# Designing a minibinder for a NERD domain-containing protein

The binder covers a largely hydrophobic surface on a NERD domain-containing protein from Lacticaseibacillus paracasei. Strands, helices and loops all contribute aliphatic and aromatic side chains, with some polar and charged residues among them.

Target sequence: MEMGYKDIRMNQKYCSNTGKKRECDIVVKNELEHYLIVFELKAYTTSRIKLGATEDEKNSVKKFFLSTTKAISDSEGKQLSIVPVFISMSGFEDDALEYMDKCEEKNASKVMKSLEITFPRKIHYDKSELLKASVSSGKHKWFKDMINQFF

Starting binder, a helical protein of 72 residues: SKAEELRLERSDFVAEKLGLSEEHKEILKRKAKEDPEEWNKIMMRIAVGAYFFDPETAKKIAEQLLEILENE

In silico complex, binder last:
Amino acid sequence: MEMGYKDIRMNQKYCSNTGKKRECDIVVKNELEHYLIVFELKAYTTSRIKLGATEDEKNSVKKFFLSTTKAISDSEGKQLSIVPVFISMSGFEDDALEYMDKCEEKNASKVMKSLEITFPRKIHYDKSELLKASVSSGKHKWFKDMINQFF
Amino acid sequence: SKAEELRLERSDFVAEKLGLSEEHKEILKRKAKEDPEEWNKIMMRIAVGAYFFDPETAKKIAEQLLEILENE
Repeated sequence: MEMGYKDIRMNQKYCSNTGKKRECDIVVKNELEHYLIVFELKAYTTSRIKLGATEDEKNSVKKFFLSTTKAISDSEGKQLSIVPVFISMSGFEDDALEYMDKCEEKNASKVMKSLEITFPRKIHYDKSELLKASVSSGKHKWFKDMINQFF
Repeated sequence: SKAEELRLERSDFVAEKLGLSEEHKEILKRKAKEDPEEWNKIMMRIAVGAYFFDPETAKKIAEQLLEILENE
């Protein structure tokens, strides 16, 4: 098992082979292990994130998990494994959660295990999950205060 | 406003904890006053860096974002 150099890029723009332009909030690249961890972040929403009717629907789970990941794969190359992570402080609608749980079960858990990725441990988080995890991981108190008070 | 004052306080707090330069701190505080939506996006990305990785990663994230904004 080798740990590669972490390359962290913000607000990365990608274009799919079909011409769809997508932006990804955070992309973490591990060149040596041939994987990407990609994040979609919704910090300031008053409603839970929807599954979405199509992969083009703004602020939807389908747009991120189907369209954005495809644009990244098309741009970075099929040899890189992609671990998508969606974080919403307001959480997700039930059908969105069901969809993401199935994606995790079918693919993401196996990819994370085979690549020995120990963090993130899930592909979706809400506010309460971040708070719970920070307690168990010994994260700084200021981080917990920031999450509770800001978001 | 009270909301703006809180955003400025949080900006000072985060800049101190991460050890951001005065230039980056000023950009963050300018966004706290002038563009709360963009400020919130910056703060969320810093939170991800600190939570999923470590404070040094959170600092790198903050610096990259604030340098992009400096060049605008």

Every structure described here, like every gain, loss or neutral result, is computed rather than measured.

Binder helix 3 makes most of the contacts, including target Phe39, Leu41, Ile87 and Leu130. Helix 1 meets target Trp142 and Phe150, and helix 4 meets target Ile8 and Met10. All replacements are made in the parent sequence, meaning the best binder so far.

## Design 1

Problem: Binder Lys60, in helix 4, has no lasting target contact. What does K60R do?

Solution: The replacement is computed to be neutral and is not kept. Arginine preserves the charge and only grazes target Met3, apparently adding little.

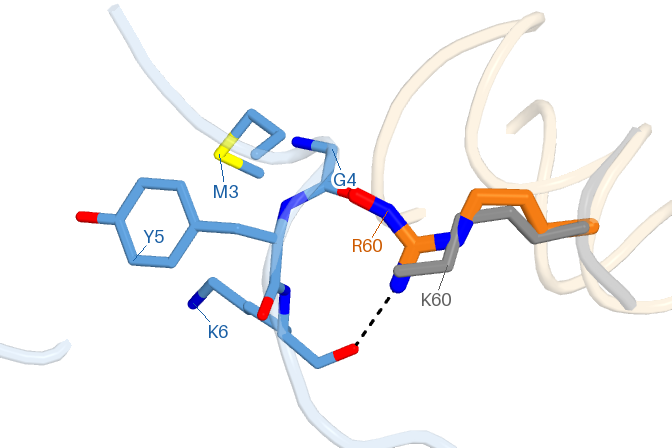
K60R near target Met3 and Lys6, with the old side chain gray, the new one orange and target residues blue. Dashes in these pictures mark polar contacts in a single prediction; only those that persist from model to model count as bonds in the text.

## Design 2

Problem: In helix 3, Arg45 forms a salt bridge with target Asp25, hydrogen-bonds to Asn11 and lies against Ile26 and Leu41. Binder Ala50 touches target Trp142. How does R45Q with A50V fare?

Solution: The calculation strongly favors the pair, which gives the new parent sequence. Gln45 keeps the target Asn11, Ile26 and Leu41 contacts and hydrogen-bonds to the Asp25 backbone, while binder Lys41 takes over the salt bridge. Val50 adds target Phe143 and a backbone hydrogen bond to Lys139. Better polar pairing and fuller packing may both contribute.

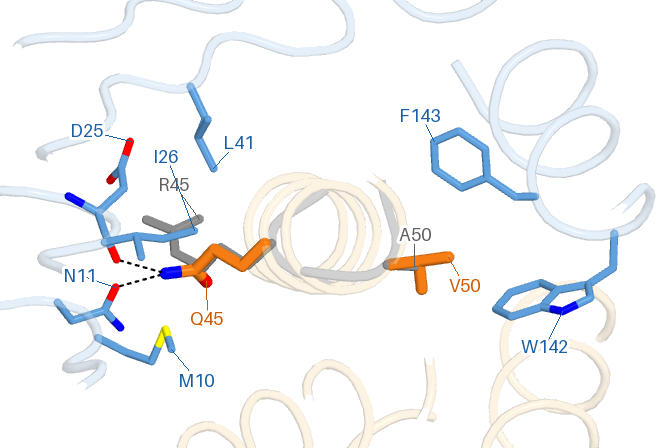
R45Q and A50V with target Asn11, Asp25, Trp142 and Phe143.

## Design 3

Problem: In helix 1, Val14 touches target Phe150 and Lys17 touches target Trp142. In helix 3, Val50 meets target Lys139, Trp142 and Phe143, and Tyr51 meets target Leu130, Ala133, Ser134 and Phe143. What follows from V14M, K17I, V50K and Y51M?

Solution: The set is computed to be highly unfavorable and is dropped. Met14, Ile17 and Lys50 all touch target Trp142, and Met51 trades target Ser134 for Tyr125. A charge at 50 and a lost ring at 51 plausibly suit this hydrophobic patch poorly, though neither is tested alone.

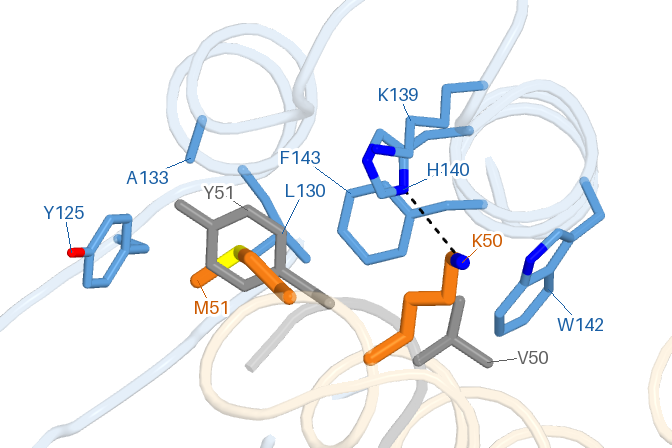
Y51M and V50K with target Tyr125, Leu130, Trp142 and Phe143.

## Design 4

Problem: Binder Tyr51 rests against target Leu130, Ala133, Ser134 and Phe143. Does removing its hydroxyl with Y51F matter?

Solution: The calculation shows essentially no change, so the parent sequence stays. Phe51 has the same partners, suggesting that the hydroxyl is dispensable.

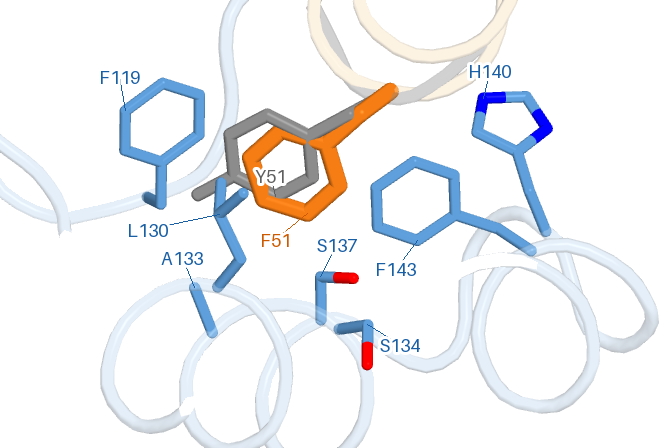
Y51F with target Leu130, Ala133, Ser134 and Phe143.

## Design 5

Problem: In helix 3, Asn40 brushes target Ala43 and Phe151, while Met44 nestles among target Leu41, Lys42, Ala43, Ile87, Met89 and Phe151. What do N40I and M44W do?

Solution: They are strongly disfavored by the calculation and discarded. Ile40 contacts target Phe151, and Trp44 adds target Lys127, Leu130 and a hydrogen bond to the Lys42 backbone. However, binder Gln45 loses target Asn11 and Ile26, so the bulky indole may displace the helix.

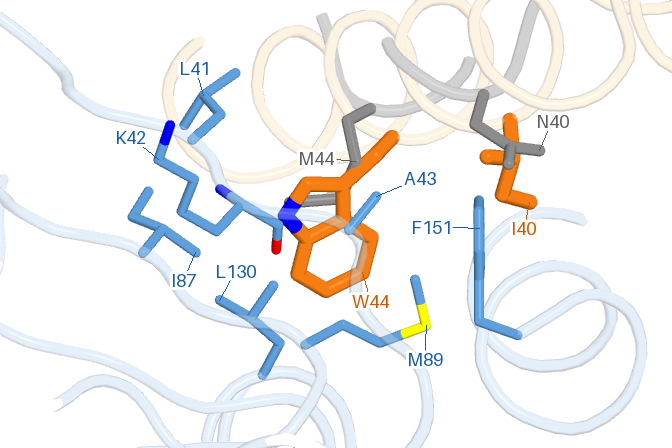
M44W and N40I with target Leu41, Lys42, Ile87 and Phe151.

## Design 6

Problem: Lys41 in helix 3 forms the salt bridge to target Asp25, and Ile61 in helix 4 lies on target Ile8 and Met10. What is the effect of K41F with I61L?

Solution: This design is computed to be very unfavorable and is set aside. The binder cannot be placed reliably, so its contacts are unknown. Losing the charge that pairs with target Asp25 is one possible cause.

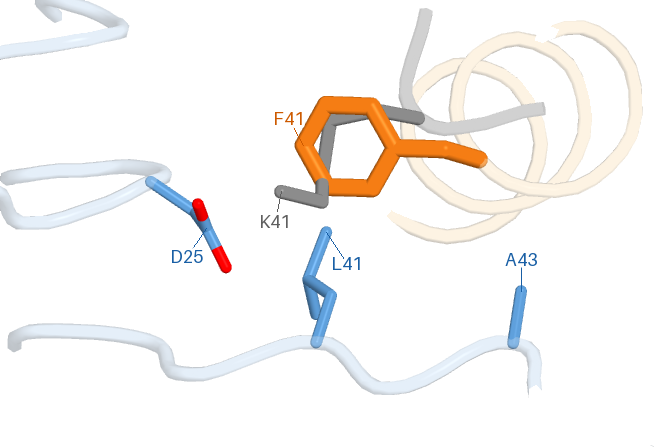
K41F with target Asp25, Leu41 and Ala43.

## Design 7

Problem: In helix 3, Ala47 skims target Phe143, Met146, Ile147 and Phe151, and Tyr51 occupies the patch around target Leu130. In helix 4, Thr57 and Ile68 graze target Ile8 and Met10, respectively. How do A47M, Y51F, T57V and I68Q fare?

Solution: The combination is computed to be favorable and becomes the parent sequence. Met47 packs against target Leu130, Phe143, Met146 and Ile147, and Phe51 trades target Ser134 for Tyr125. Val57 and Gln68 make only light contact. Methionine may fill space that alanine left open, but its contribution is not isolated.

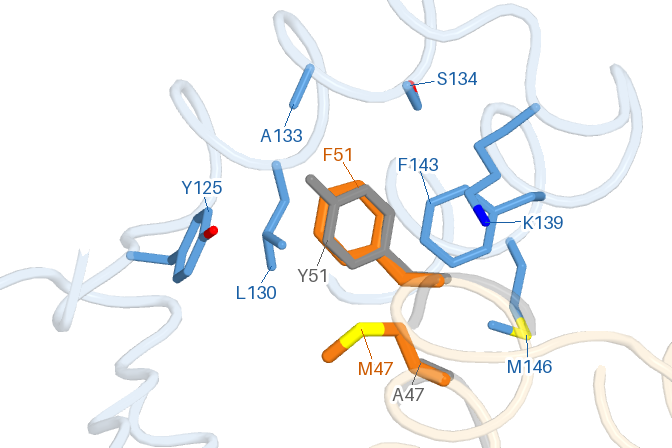
Y51F and A47M with target Tyr125, Leu130, Phe143 and Met146.

## Design 8

Problem: Binder Lys60 still lacks a steady partner. What does K60R do in this parent sequence?

Solution: The computed effect is again neutral, and lysine stays. Arg60 brushes target Lys6 and Ile8, probably too lightly to matter.

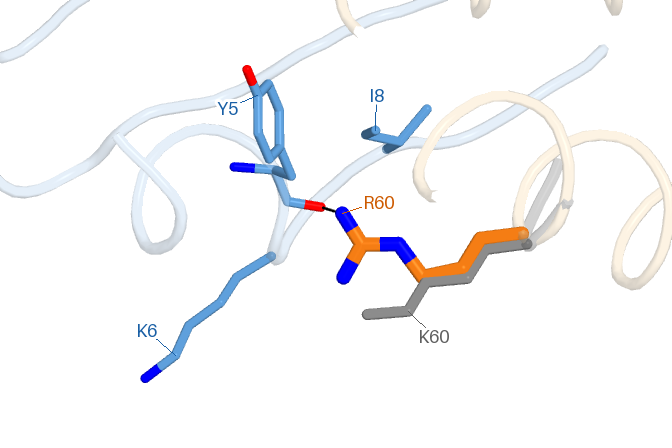
K60R with target Tyr5, Lys6 and Ile8.

## Design 9

Problem: In helix 1, Arg10 hydrogen-bonds to the target Gln149 backbone, and Leu18 touches target Trp142. What comes of R10Q with L18D?

Solution: The calculation has no clear preference, and neither is kept. Gln10 lies against target Phe150, while Asp18 has no stable contact. Gains elsewhere, such as binder Met43 meeting target Met146, may offset the losses.

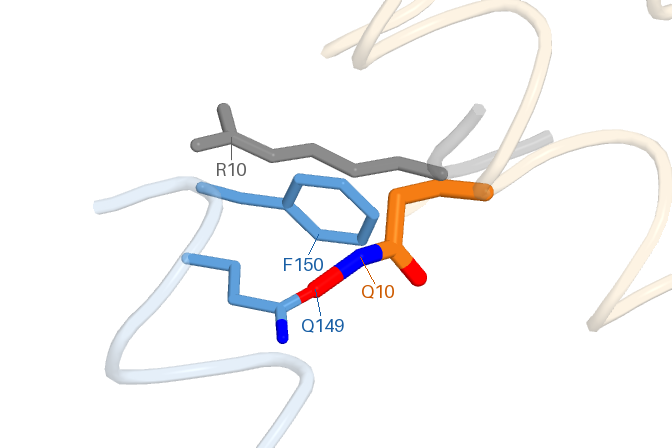
R10Q with target Gln149 and Phe150.

## Design 10

Problem: Asn40 in helix 3 touches target Ala43, and Gln64 in helix 4 touches target Met10. How does N40S with Q64K compare?

Solution: The pair is computed to be neutral and is not adopted. Ser40 grazes target Ala43 and Phe151, and Lys64 still meets target Met10. Both positions seem to tolerate other polar residues.

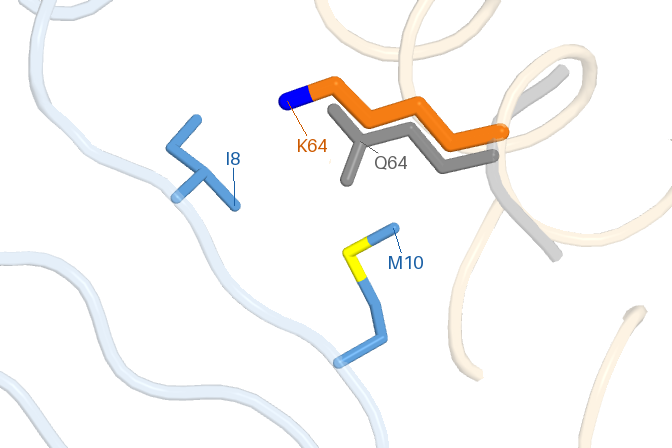
Q64K with target Ile8 and Met10.

## Design 11

Problem: Binder Val50 sits against target Trp142 and Phe143. What happens with V50P?

Solution: Proline is disfavored by the calculation, so valine remains. Pro50 keeps target Phe143 and gains a backbone hydrogen bond to His140, but loses Trp142. That loss, or proline's tendency to distort helices, is the likely cost.

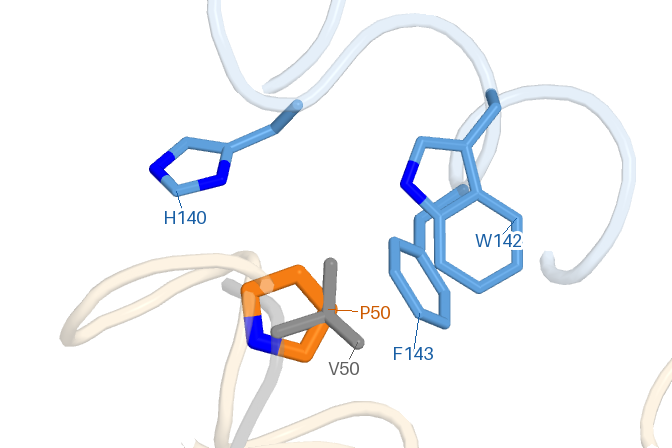
V50P with target His140, Trp142 and Phe143.

## Design 12

Problem: Binder Met44 contacts target Leu41, Lys42, Ala43, Ile87 and Met89. How does M44F fare?

Solution: It is computed to be unfavorable and is dropped. Phe44 has the same neighbors, so contacts alone do not explain this. Together with the tryptophan design, it suggests that a flexible chain fits here better than a rigid ring.

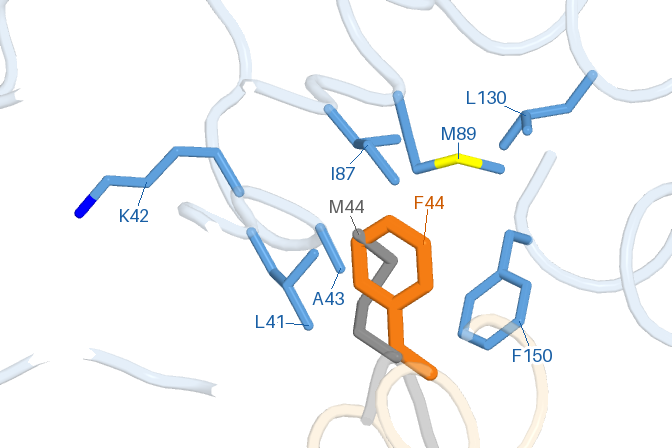
M44F with target Leu41, Ala43, Ile87 and Met89.

## Design 13

Problem: Binder Arg10 lies against target Gln149 and hydrogen-bonds to its backbone. What does R10K do?

Solution: Lysine is favored by the calculation and enters the parent sequence. It touches target Gln149 without the hydrogen bond. Binder Phe13 moves from target Trp142 to Asp145 and Gln149, while binder Met47 loses target Phe143 and Met146. Helix 1 may settle better, but the contacts give no clear explanation.

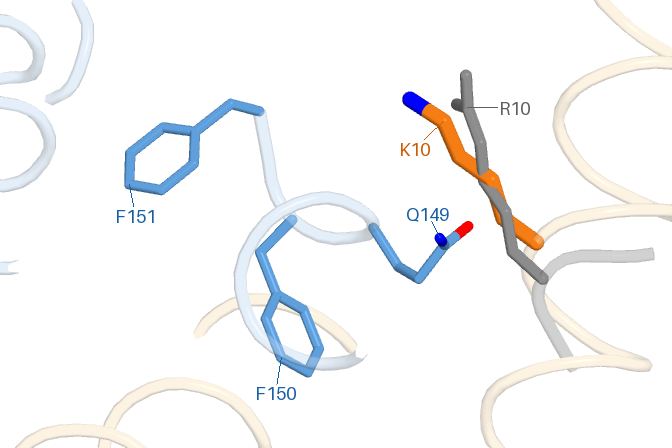
R10K with target Gln149, Phe150 and Phe151.

## Design 14

Problem: Binder Asp54, in the loop between helices 3 and 4, has no persistent target contact. What is the result of D54P?

Solution: The calculation strongly disfavors it, and aspartate stays. Pro54 also lacks a partner, yet binder Val14 loses target Gln149 and Phe150, and binder Leu18 loses target Met146. Proline may constrain the loop and shift the helices.

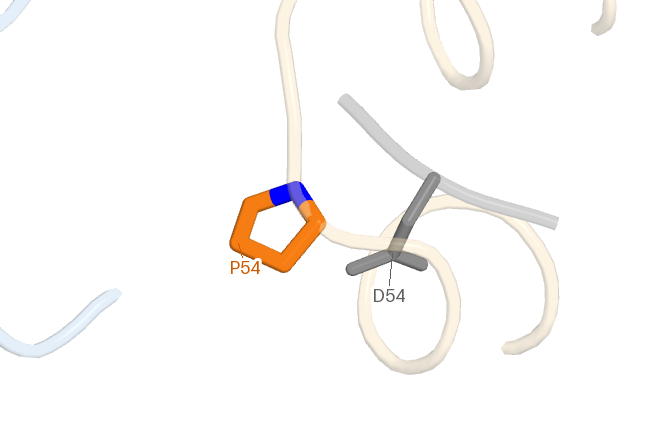
D54P, with no target residue near enough to be drawn.

## Design 15

Problem: Binder Leu20, in a loop, makes no steady target contact, and Lys60 just reaches target Met10. What do L20F and K60R do together?

Solution: They are computed to be unfavorable and are discarded. Arg60 hydrogen-bonds to the backbone of target Tyr5 and Lys6, Phe20 finds no partner, and binder Val50 loses target Met146 and Phe150. Because K60R is neutral in earlier parent sequences, an indirect effect of L20F is the likelier cause.

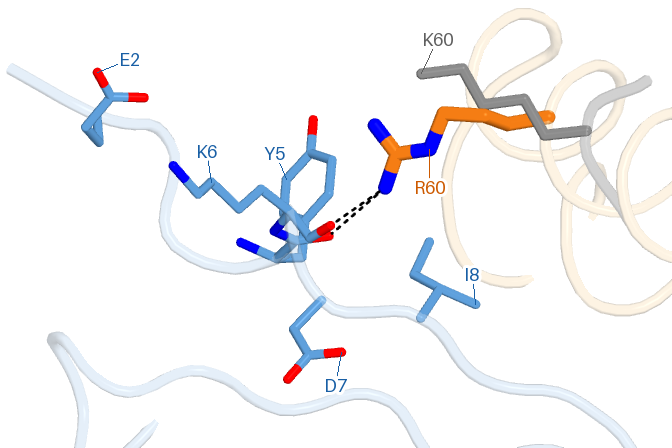
K60R with target Tyr5, Lys6 and Ile8.

## Design 16

Problem: Lys10 in helix 1 touches target Gln149, and Met43 in helix 3 touches target Phe150. How do K10W and M43W fare?

Solution: The pair is disfavored by the calculation and not retained. Both tryptophans reach target Met146, and Trp43 also meets target Ile147 and Phe151. Binder Phe13 and Val14 lose target Gln149, suggesting that the added bulk repositions helix 1.

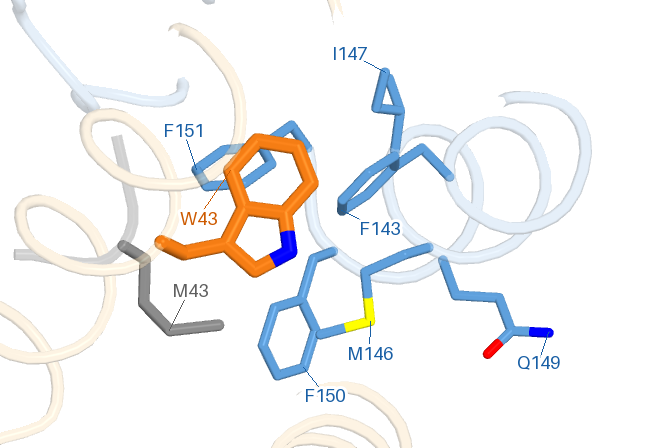
M43W with target Met146, Ile147, Phe150 and Phe151.

## Design 17

Problem: In helix 3, Gln45 hydrogen-bonds to target Asn11 and Asp25, Met47 touches target Leu130 and Phe150, and Phe53 touches target Val28 and Phe39. Leu65 in helix 4 meets target Met10. What follows from Q45E, M47L, F53H and L65F?

Solution: The set is computed to be strongly unfavorable, and the parent sequence stands. No reliable bound arrangement emerges. Glu45 might repel target Asp25, and His53 might be too polar for its site, but the causes cannot be separated.

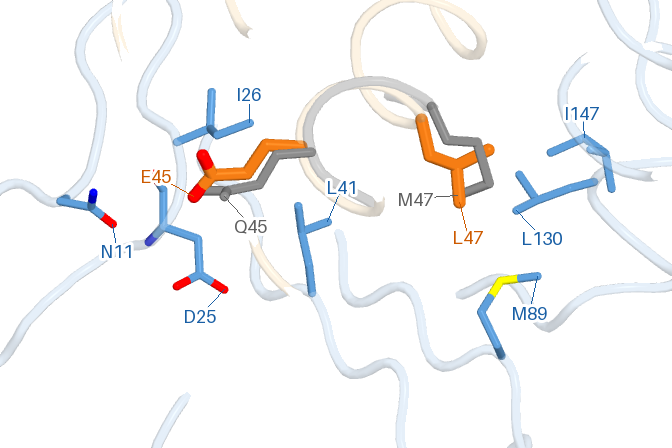
Q45E and M47L with target Asn11, Asp25, Leu130 and Ile147.

## What the target wants from a binder

The best design carries R10K, R45Q, A47M, A50V, Y51F, T57V and I68Q. The calculation strongly favors it over the start, and its interface is predicted with confidence.

Final sequence: SKAEELRLEKSDFVAEKLGLSEEHKEILKRKAKEDPEEWNKIMMQIMVGVFFFDPEVAKKIAEQLLEQLENE

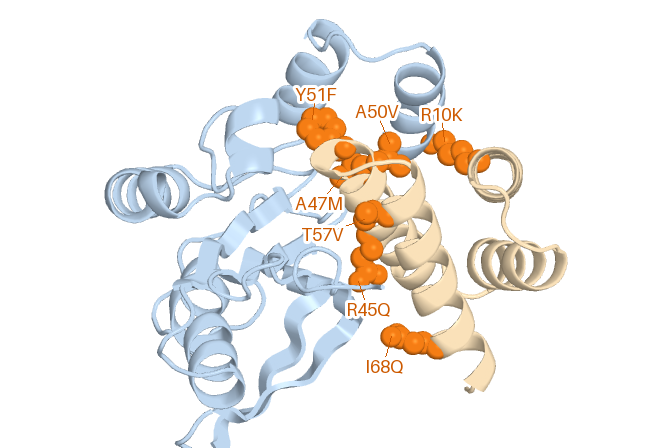
The final complex, with the target pale blue, the binder pale orange and side chains that differ from the start as orange spheres.

The predictions favor an interface carried by the hydrophobic residues of helix 3. Flexible Met44 lies on target Leu41, Ile87 and Met89, Met47 reaches target Leu130, and compact Val50 meets target Trp142 and Phe143. Position 51 accepts phenylalanine or tyrosine. Binder Val48, Phe52 and Phe53 surround target Phe39, though none is varied alone.

Near target Asn11 and Asp25, the favored designs have a hydrogen-bonding glutamine at binder position 45 and a salt-bridging lysine at 41. On the flanks, lysine is preferred to arginine at 10, and aliphatic Ile61 and Leu65 cover target Met10. Binder positions 40, 60 and 64 tolerate the polar alternatives tried.

The predictions argue against aromatic rings at 44 and proline at 50 or 54. Less certainly, since the evidence comes from combined replacements, they discourage removing the charge at 41, adding charge at 45 or 50, and placing bulky aromatics at 10, 20 or 43.